Target, a head-tail adaptor protein from Alphaproteobacteria: MAVLTMTMMKAGAMRHQITLERMTETVQPSGAVTQIWASYATPRAEVVQQELTDYLSGAGEGTTGTIAFRLWYVPNVSTADRITYNGATYAISGVLEIANGRGLEIRAVTQ

Starting binder, a nanobody: DVQLQESGGGLVQAGGSLRLSCAASGSISSFAIVGWWRQAPGKEREFVARISRDGTIKLADSVKGRFTISIDSAENTLALQMNRLKPEDTAVYYCFAIGWDRYWGQGTQVTVSS

Folding the sequences together gives this model.
Amino acid sequence: MAVLTMTMMKAGAMRHQITLERMTETVQPSGAVTQIWASYATPRAEVVQQELTDYLSGAGEGTTGTIAFRLWYVPNVSTADRITYNGATYAISGVLEIANGRGLEIRAVTQ
Amino acid sequence: DVQLQESGGGLVQAGGSLRLSCAASGSISSFAIVGWWRQAPGKEREFVARISRDGTIKLADSVKGRFTISIDSAENTLALQMNRLKPEDTAVYYCFAIGWDRYWGQGTQVTVSS
């Protein structure tokens, strides 16, 4: 049994609000394709890992920030989605169900 | 299990060009970020270039205008085209990718002689 499936959810640690966004494509009357990101959930989350990229050189332009969130289950989250948190946009790099399916751990990276 | 393997390194004279490739065991387009770092002897690792899943490209200032990063979907490879090479570009070049974890290749040596 995987250790992450046994992770205990800590509701009191979920102090941060994040925005989950999904892209859709819209065909304009001109025939152009427009990509629109729309929020589909604003759950509270625990920030369990942040700062793995602080040791990466190359100044701010090349710096890749990573962050991990734990939250109660939200259906259909995928790596095609993104997160907005504290004014920054993160590409979702992985999604794992935890706590026997009651929660998610989402790993994300600054774009 | 993610494996990254670089190729295309070698010895080249200043002003020359090289093209590095990185092959991944899975789909290269499935990673949130893929890119290149380099490390010269006695120096810290240095960011070179990256491309995000959404197509956003970032390059280090020291290589802008000389290096181009791209993904070849048909070959399932990440490429770094390096033009107008300088001796200061001499380093081991590492492919990296960010998915669930951060993954690194073994590196390929690029040596630019004056």

The site combined a strand surface, including target residues Ala91 to Leu96, Arg107 and Val109, with loops around Leu56 and Thr79 and the terminal Gln111. The binder's CDR3 lay across the strands, its CDR2 reached target Thr79 and Gln111, and its framework met the Leu56 loop. Residues are numbered sequentially along each chain, without an antibody scheme. All structures and outcomes here were predicted by computer, and none was tested experimentally.

## Variant 1

L59R/I98T/G99L was predicted to bind far worse than the starting design, and no reliable pose emerged. Binder Ile98 had rested against target Val109, and binder Gly99 had made a backbone hydrogen bond to target Ser93, whereas binder Leu59 was peripheral. The two CDR3 substitutions were the likelier causes, although their effects could not be separated.

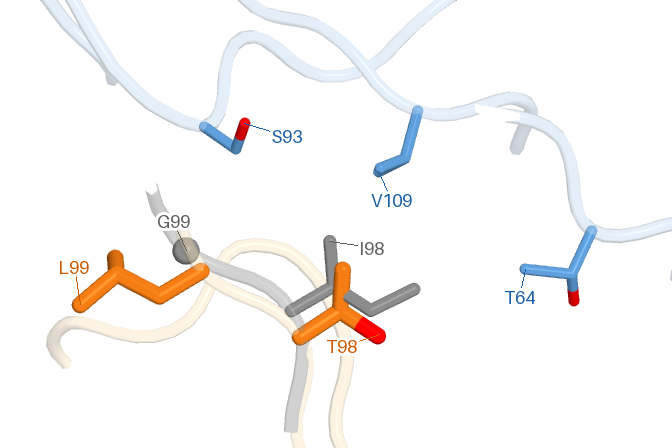
I98T and G99L near target Thr64, Ser93 and Val109, with old side chains gray, new ones orange and target residues blue. These views use one predicted model apiece and draw its polar contacts as dashes; the description keeps to bonds found in a majority of the models.

## Variant 2

K58R was predicted to be harmless but brought no gain. Arginine, like lysine a long, positively charged donor, kept the hydrogen bond to the backbone of target Gln111. The starting design remained the current lead.

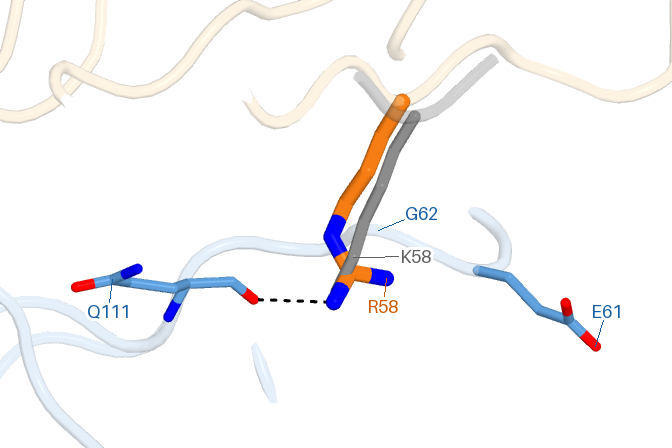
K58R beside target Glu61, Gly62 and Gln111.

## Variant 3

R53L/W100Q/R102F was expected to reduce affinity sharply, and the binder could not be placed with confidence. Binder Arg53 had hydrogen-bonded to the backbone of target Thr79 and Ile92, which a leucine side chain cannot do. Binder Trp100 had covered target Gly94, Val95, Leu96, Glu105 and Arg107, a broad patch for glutamine to fill. Either loss could have mattered, while binder Arg102 had little contact to lose.

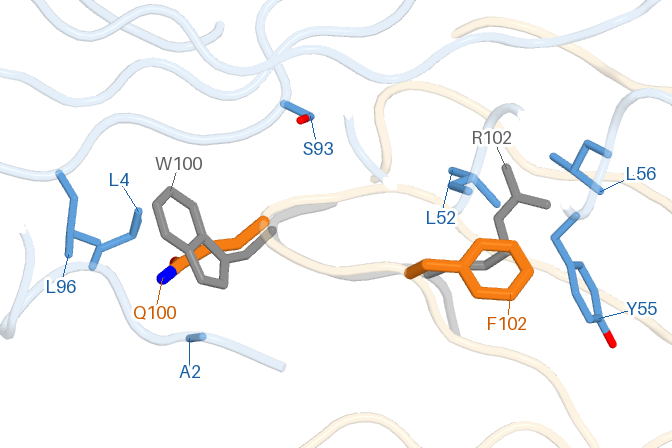
W100Q and R102F with target residues including Tyr55, Leu56, Ser93 and Leu96.

## Variant 4

The combination R53K/L59M/G99S was predicted to destabilize the complex. Binder Lys53 still bonded to the backbone of target Thr79 and Ile92, and binder Ser99 kept the backbone bond to target Ser93. Methionine gave up only a glancing contact with target Glu61. The contacts did not explain the decline.

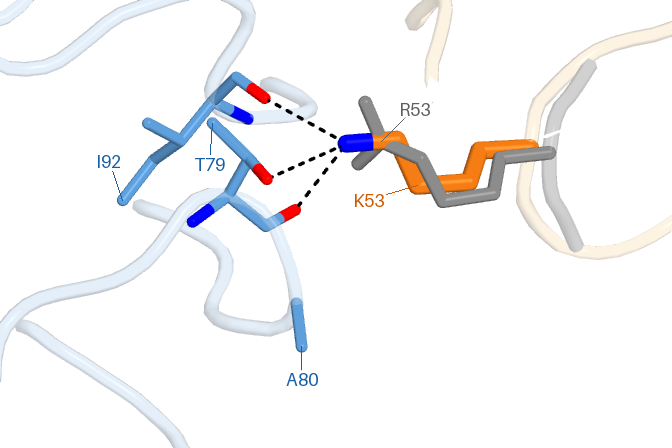
R53K beside target Thr79, Ala80 and Ile92.

## Variant 5

With R53T alone, the nanobody was predicted to bind worse. Arginine had lain against target Thr79 and bonded to the backbone there and at Ile92, but threonine made no lasting contact. It was probably too short, and a new contact between binder Trp100 and target Leu4 did not compensate.

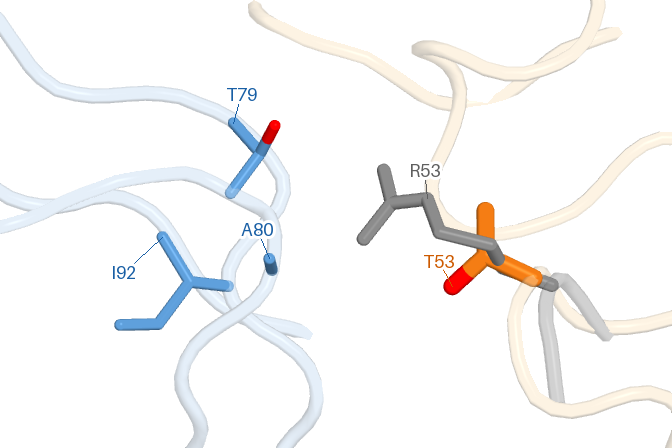
R53T with target Thr79, Ala80 and Ile92.

## Variant 6

G99F was predicted to be very harmful and left the binding pose uncertain. Glycine had brought the binder's backbone close enough to hydrogen-bond with target Ser93. A phenyl ring may have crowded that approach or altered the loop's shape, as leucine may have done in variant 1.

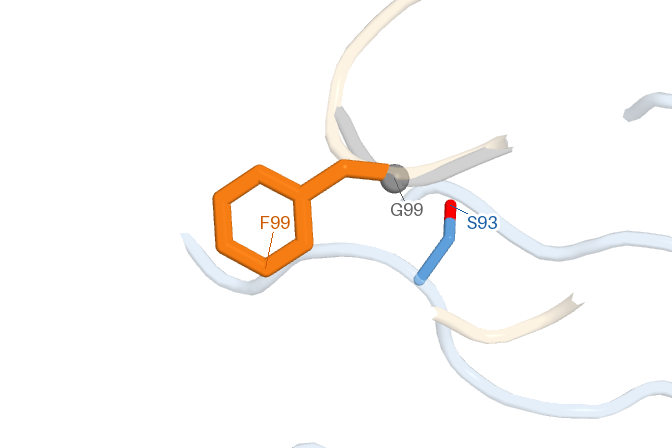
G99F next to target Ser93.

## Variant 7

I98A was expected to reduce affinity greatly, and it yielded no trustworthy pose. Trimming isoleucine to a methyl group presumably removed its hydrophobic contact with target Val109, suggesting that this position needed nonpolar bulk.

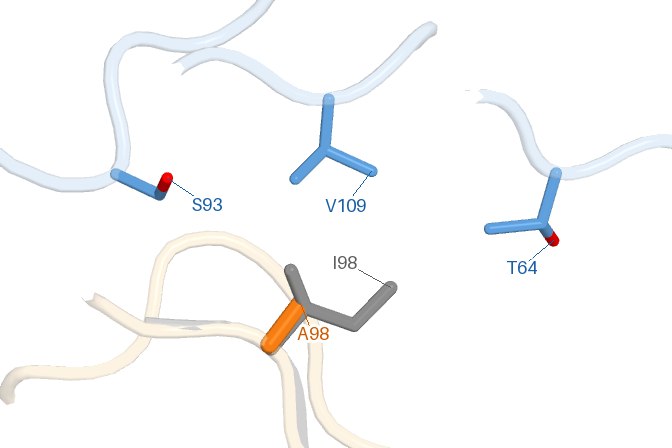
I98A among target Thr64, Ser93 and Val109.

## Variant 8

S52I was predicted to be harmful. Serine and isoleucine both only grazed target Gln111, but nearby binder Asp54 lost its hydrogen bond to that residue. The branched, nonpolar side chain may have disturbed the way CDR2 met the target's terminus.

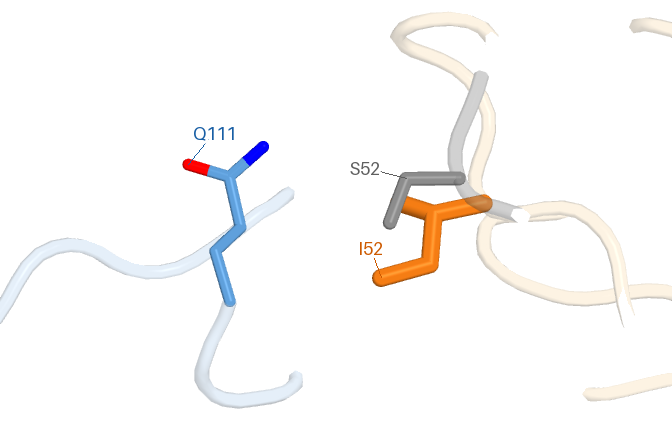
S52I next to target Gln111.

## Variant 9

R102I was predicted to stabilize the complex, and this variant became the current lead. Arginine had merely brushed target Thr53 and Thr66, whereas isoleucine packed against target Leu56 and Thr66. The framework also gained contacts, binder Arg45 with target Tyr55 and binder Phe47 with target Ser57 and Gly58. A compact hydrophobic residue apparently helped seat this target loop against the nanobody.

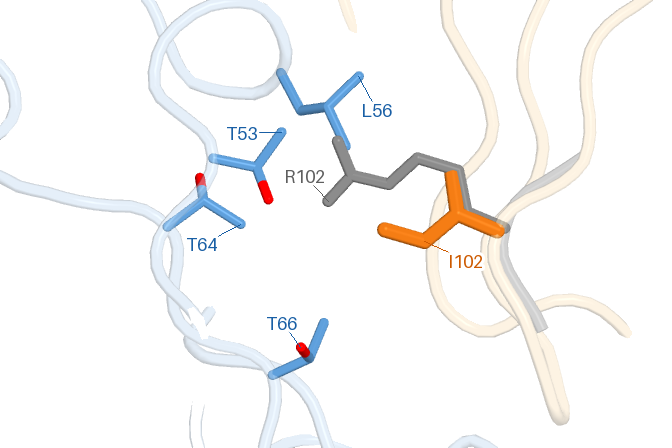
R102I among target Thr53, Leu56, Thr64 and Thr66.

## Variant 10

Adding A32Y/D54G/D101I to the current lead was predicted to destabilize the complex severely. Binder Ala32 had touched target Ser93, but tyrosine lay on target Val109, which binder Ile33 no longer contacted. D54G removed the hydrogen bond to target Gln111, and D101I removed a salt bridge to target Arg107. Binder Arg53 also lost its hold on target Thr79. This suggested a shifted binder, although no single substitution could be blamed.

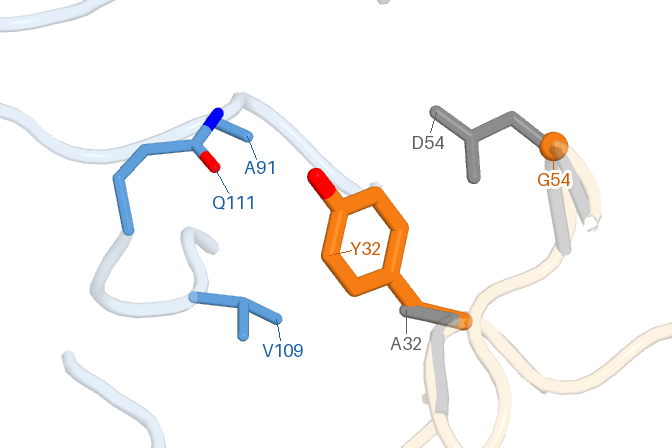
A32Y and D54G near target Ala91, Val109 and Gln111, with the old binder superimposed on the new pose.

## Variant 11

D54H was expected to enhance affinity and was carried forward with R102I. Aspartate had offered a hydrogen bond to target Gln111. Histidine nestled among target Trp37, Ala80, Ala91 and Gln111 and bonded to the backbone of target Asp81. Its ring, able both to pack and to hydrogen-bond, seemed well suited to this partly nonpolar pocket.

Other contacts shifted too. Binder Ser52 gained a hydrogen bond to target Gln111, and binder Arg50 traded its bond to target Thr64 for one to the backbone of target Leu56. Binder Ile98, however, lost its packing against target Val109.

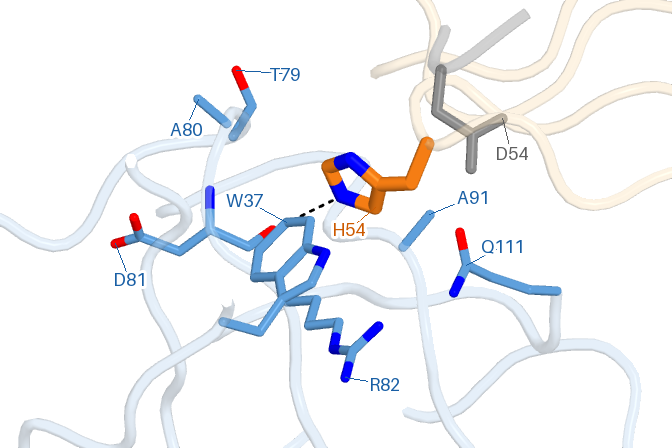
D54H with target residues including Trp37, Ala80, Asp81, Ala91 and Gln111.

## Variant 12

The nanobody carrying I33V/T56I/K58R was predicted to bind better and became the current lead. Binder Val33 and Ile56 kept their predecessors' contacts with target Val109 and Gln111, respectively. Binder Lys58 had by now only skimmed the target, but arginine bridged the backbones of target Ser57 and Gln111 and lay against target Gly58. Binder Ile98 regained target Val109, binder Trp37 met target Leu56, and binder Arg50 bonded to the backbone of target Ser57.

The arginine bridge was a plausible contributor, but K58R alone had been neutral in variant 2, so the gain could be assigned only to the set.

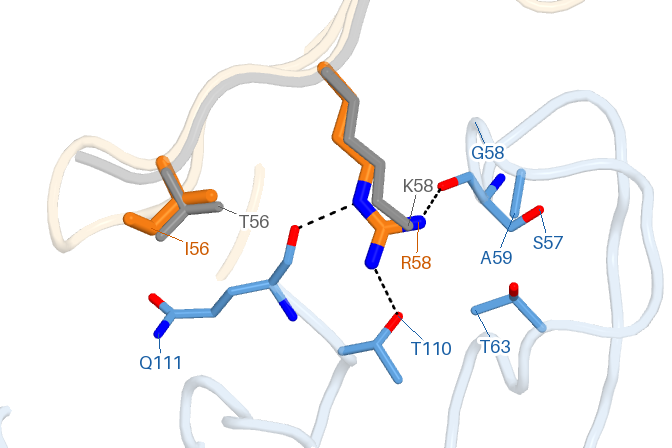
K58R and T56I with target residues including Ser57, Gly58, Thr110 and Gln111.

## Variant 13

R50D/S52Q/W100S was predicted to be highly damaging, with no dependable pose. Binder Arg50 had bonded to the backbone of target Leu56, Ser57 and Thr110, a donor role that aspartate cannot fill. Binder Ser52 had bonded to target Gln111, and binder Trp100 had covered the strands. Any of these changes could have contributed.

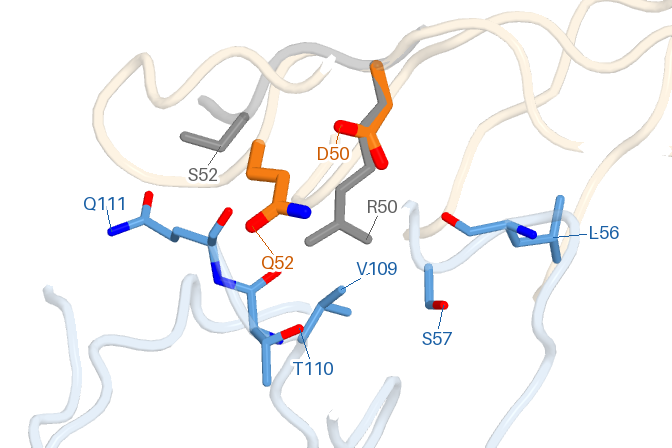
R50D and S52Q, superimposed on the earlier design's pose, near target Leu56, Ser57, Val109, Thr110 and Gln111.

## Variant 14

The single substitution R50Y was expected to reduce affinity. Tyrosine packed against target Leu56 but replaced none of arginine's hydrogen bonds to the target backbone. Binder Trp37 and Ile102 also lost contact with target Leu56, and binder Arg45 lost its bond to target Tyr55. Binder Arg50 had probably held the loop where these residues could reach it.

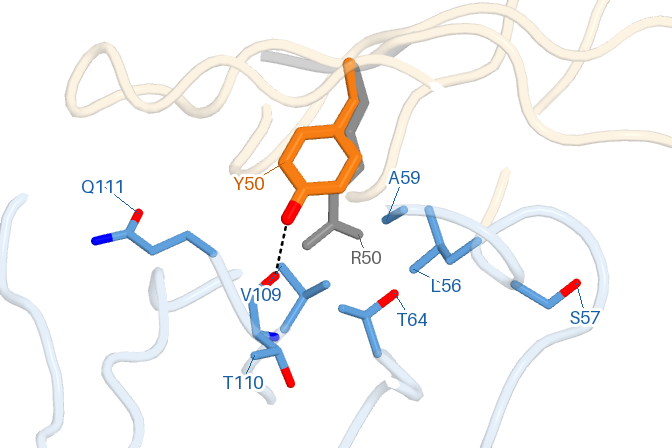
R50Y with target residues including Leu56, Ser57 and Thr110.

## Variant 15

With H54N/D101E/I102V, the nanobody was predicted to bind worse. Binder Asn54 kept a hydrogen bond to target Gln111 but lacked histidine's packing, and binder Val102 no longer reached target Leu56. Binder Glu101 formed a salt bridge with target Arg107, which aspartate scarcely touched in the current lead. The lost packing seemed to outweigh this added charge pair.

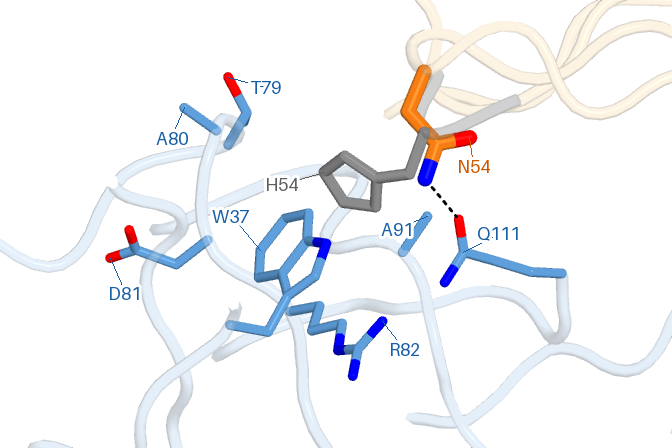
H54N with target residues including Trp37, Ala80, Arg82, Ala91 and Gln111.

## Variant 16

I98Y was expected to leave affinity about unchanged and was not retained. Tyrosine preserved the contact with target Val109 and extended to target Leu56 and Thr66. Together with I98A, this suggested that the position needed enough bulk to cover Val109 but gained little from more.

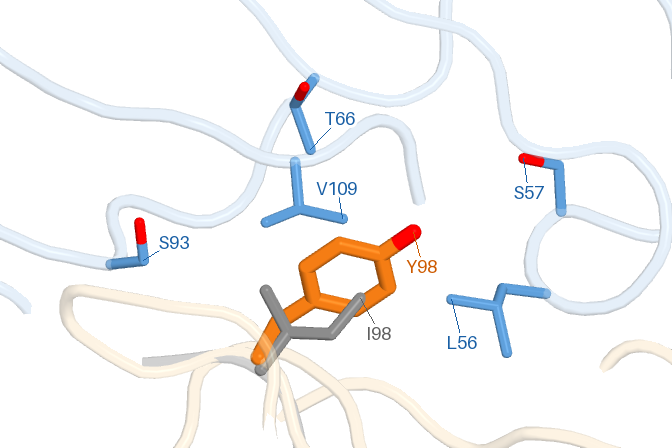
I98Y among target Leu56, Ser57, Thr66, Ser93 and Val109.

## The resulting design

The best design was variant 12, which differed from the start by I33V/D54H/T56I/K58R/R102I. It was predicted to bind far better than the starting nanobody, and its interface was modelled with confidence.

Final sequence: DVQLQESGGGLVQAGGSLRLSCAASGSISSFAVVGWWRQAPGKEREFVARISRHGIIRLADSVKGRFTISIDSAENTLALQMNRLKPEDTAVYYCFAIGWDIYWGQGTQVTVSS

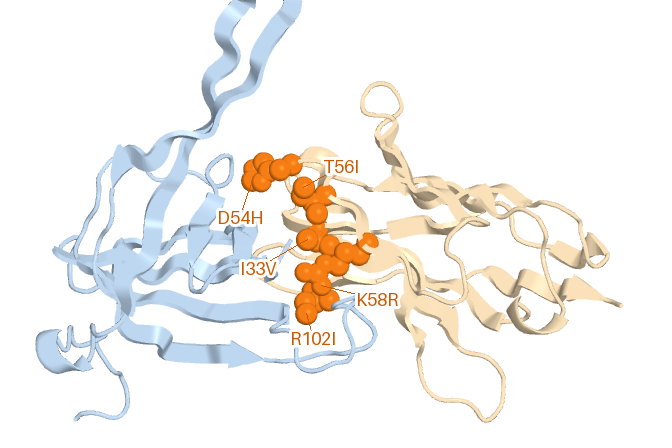
The final complex, with the target pale blue, the binder pale orange and side chains that differ from the start as orange spheres.

On the target's strands, the predictions favored a sizeable, largely nonpolar side chain at binder position 98 and glycine at 99, close against target Ser93. Binder Trp100 supplied broad packing, although it was never replaced on its own. At the target's Leu56 loop, they favored isoleucine at binder position 102 and arginine at 50 to bond with exposed backbone, a role that binder Arg58 shared in the final design.

Around target Thr79 and Gln111, they favored a long hydrogen-bond donor, arginine, at binder position 53, a small polar serine at 52 and a histidine ring at 54. The changes to avoid, according to the predictions, were adding bulk at binder positions 52 or 99, shortening the side chains at 53 or 98, and giving up arginine's hydrogen bonds at 50.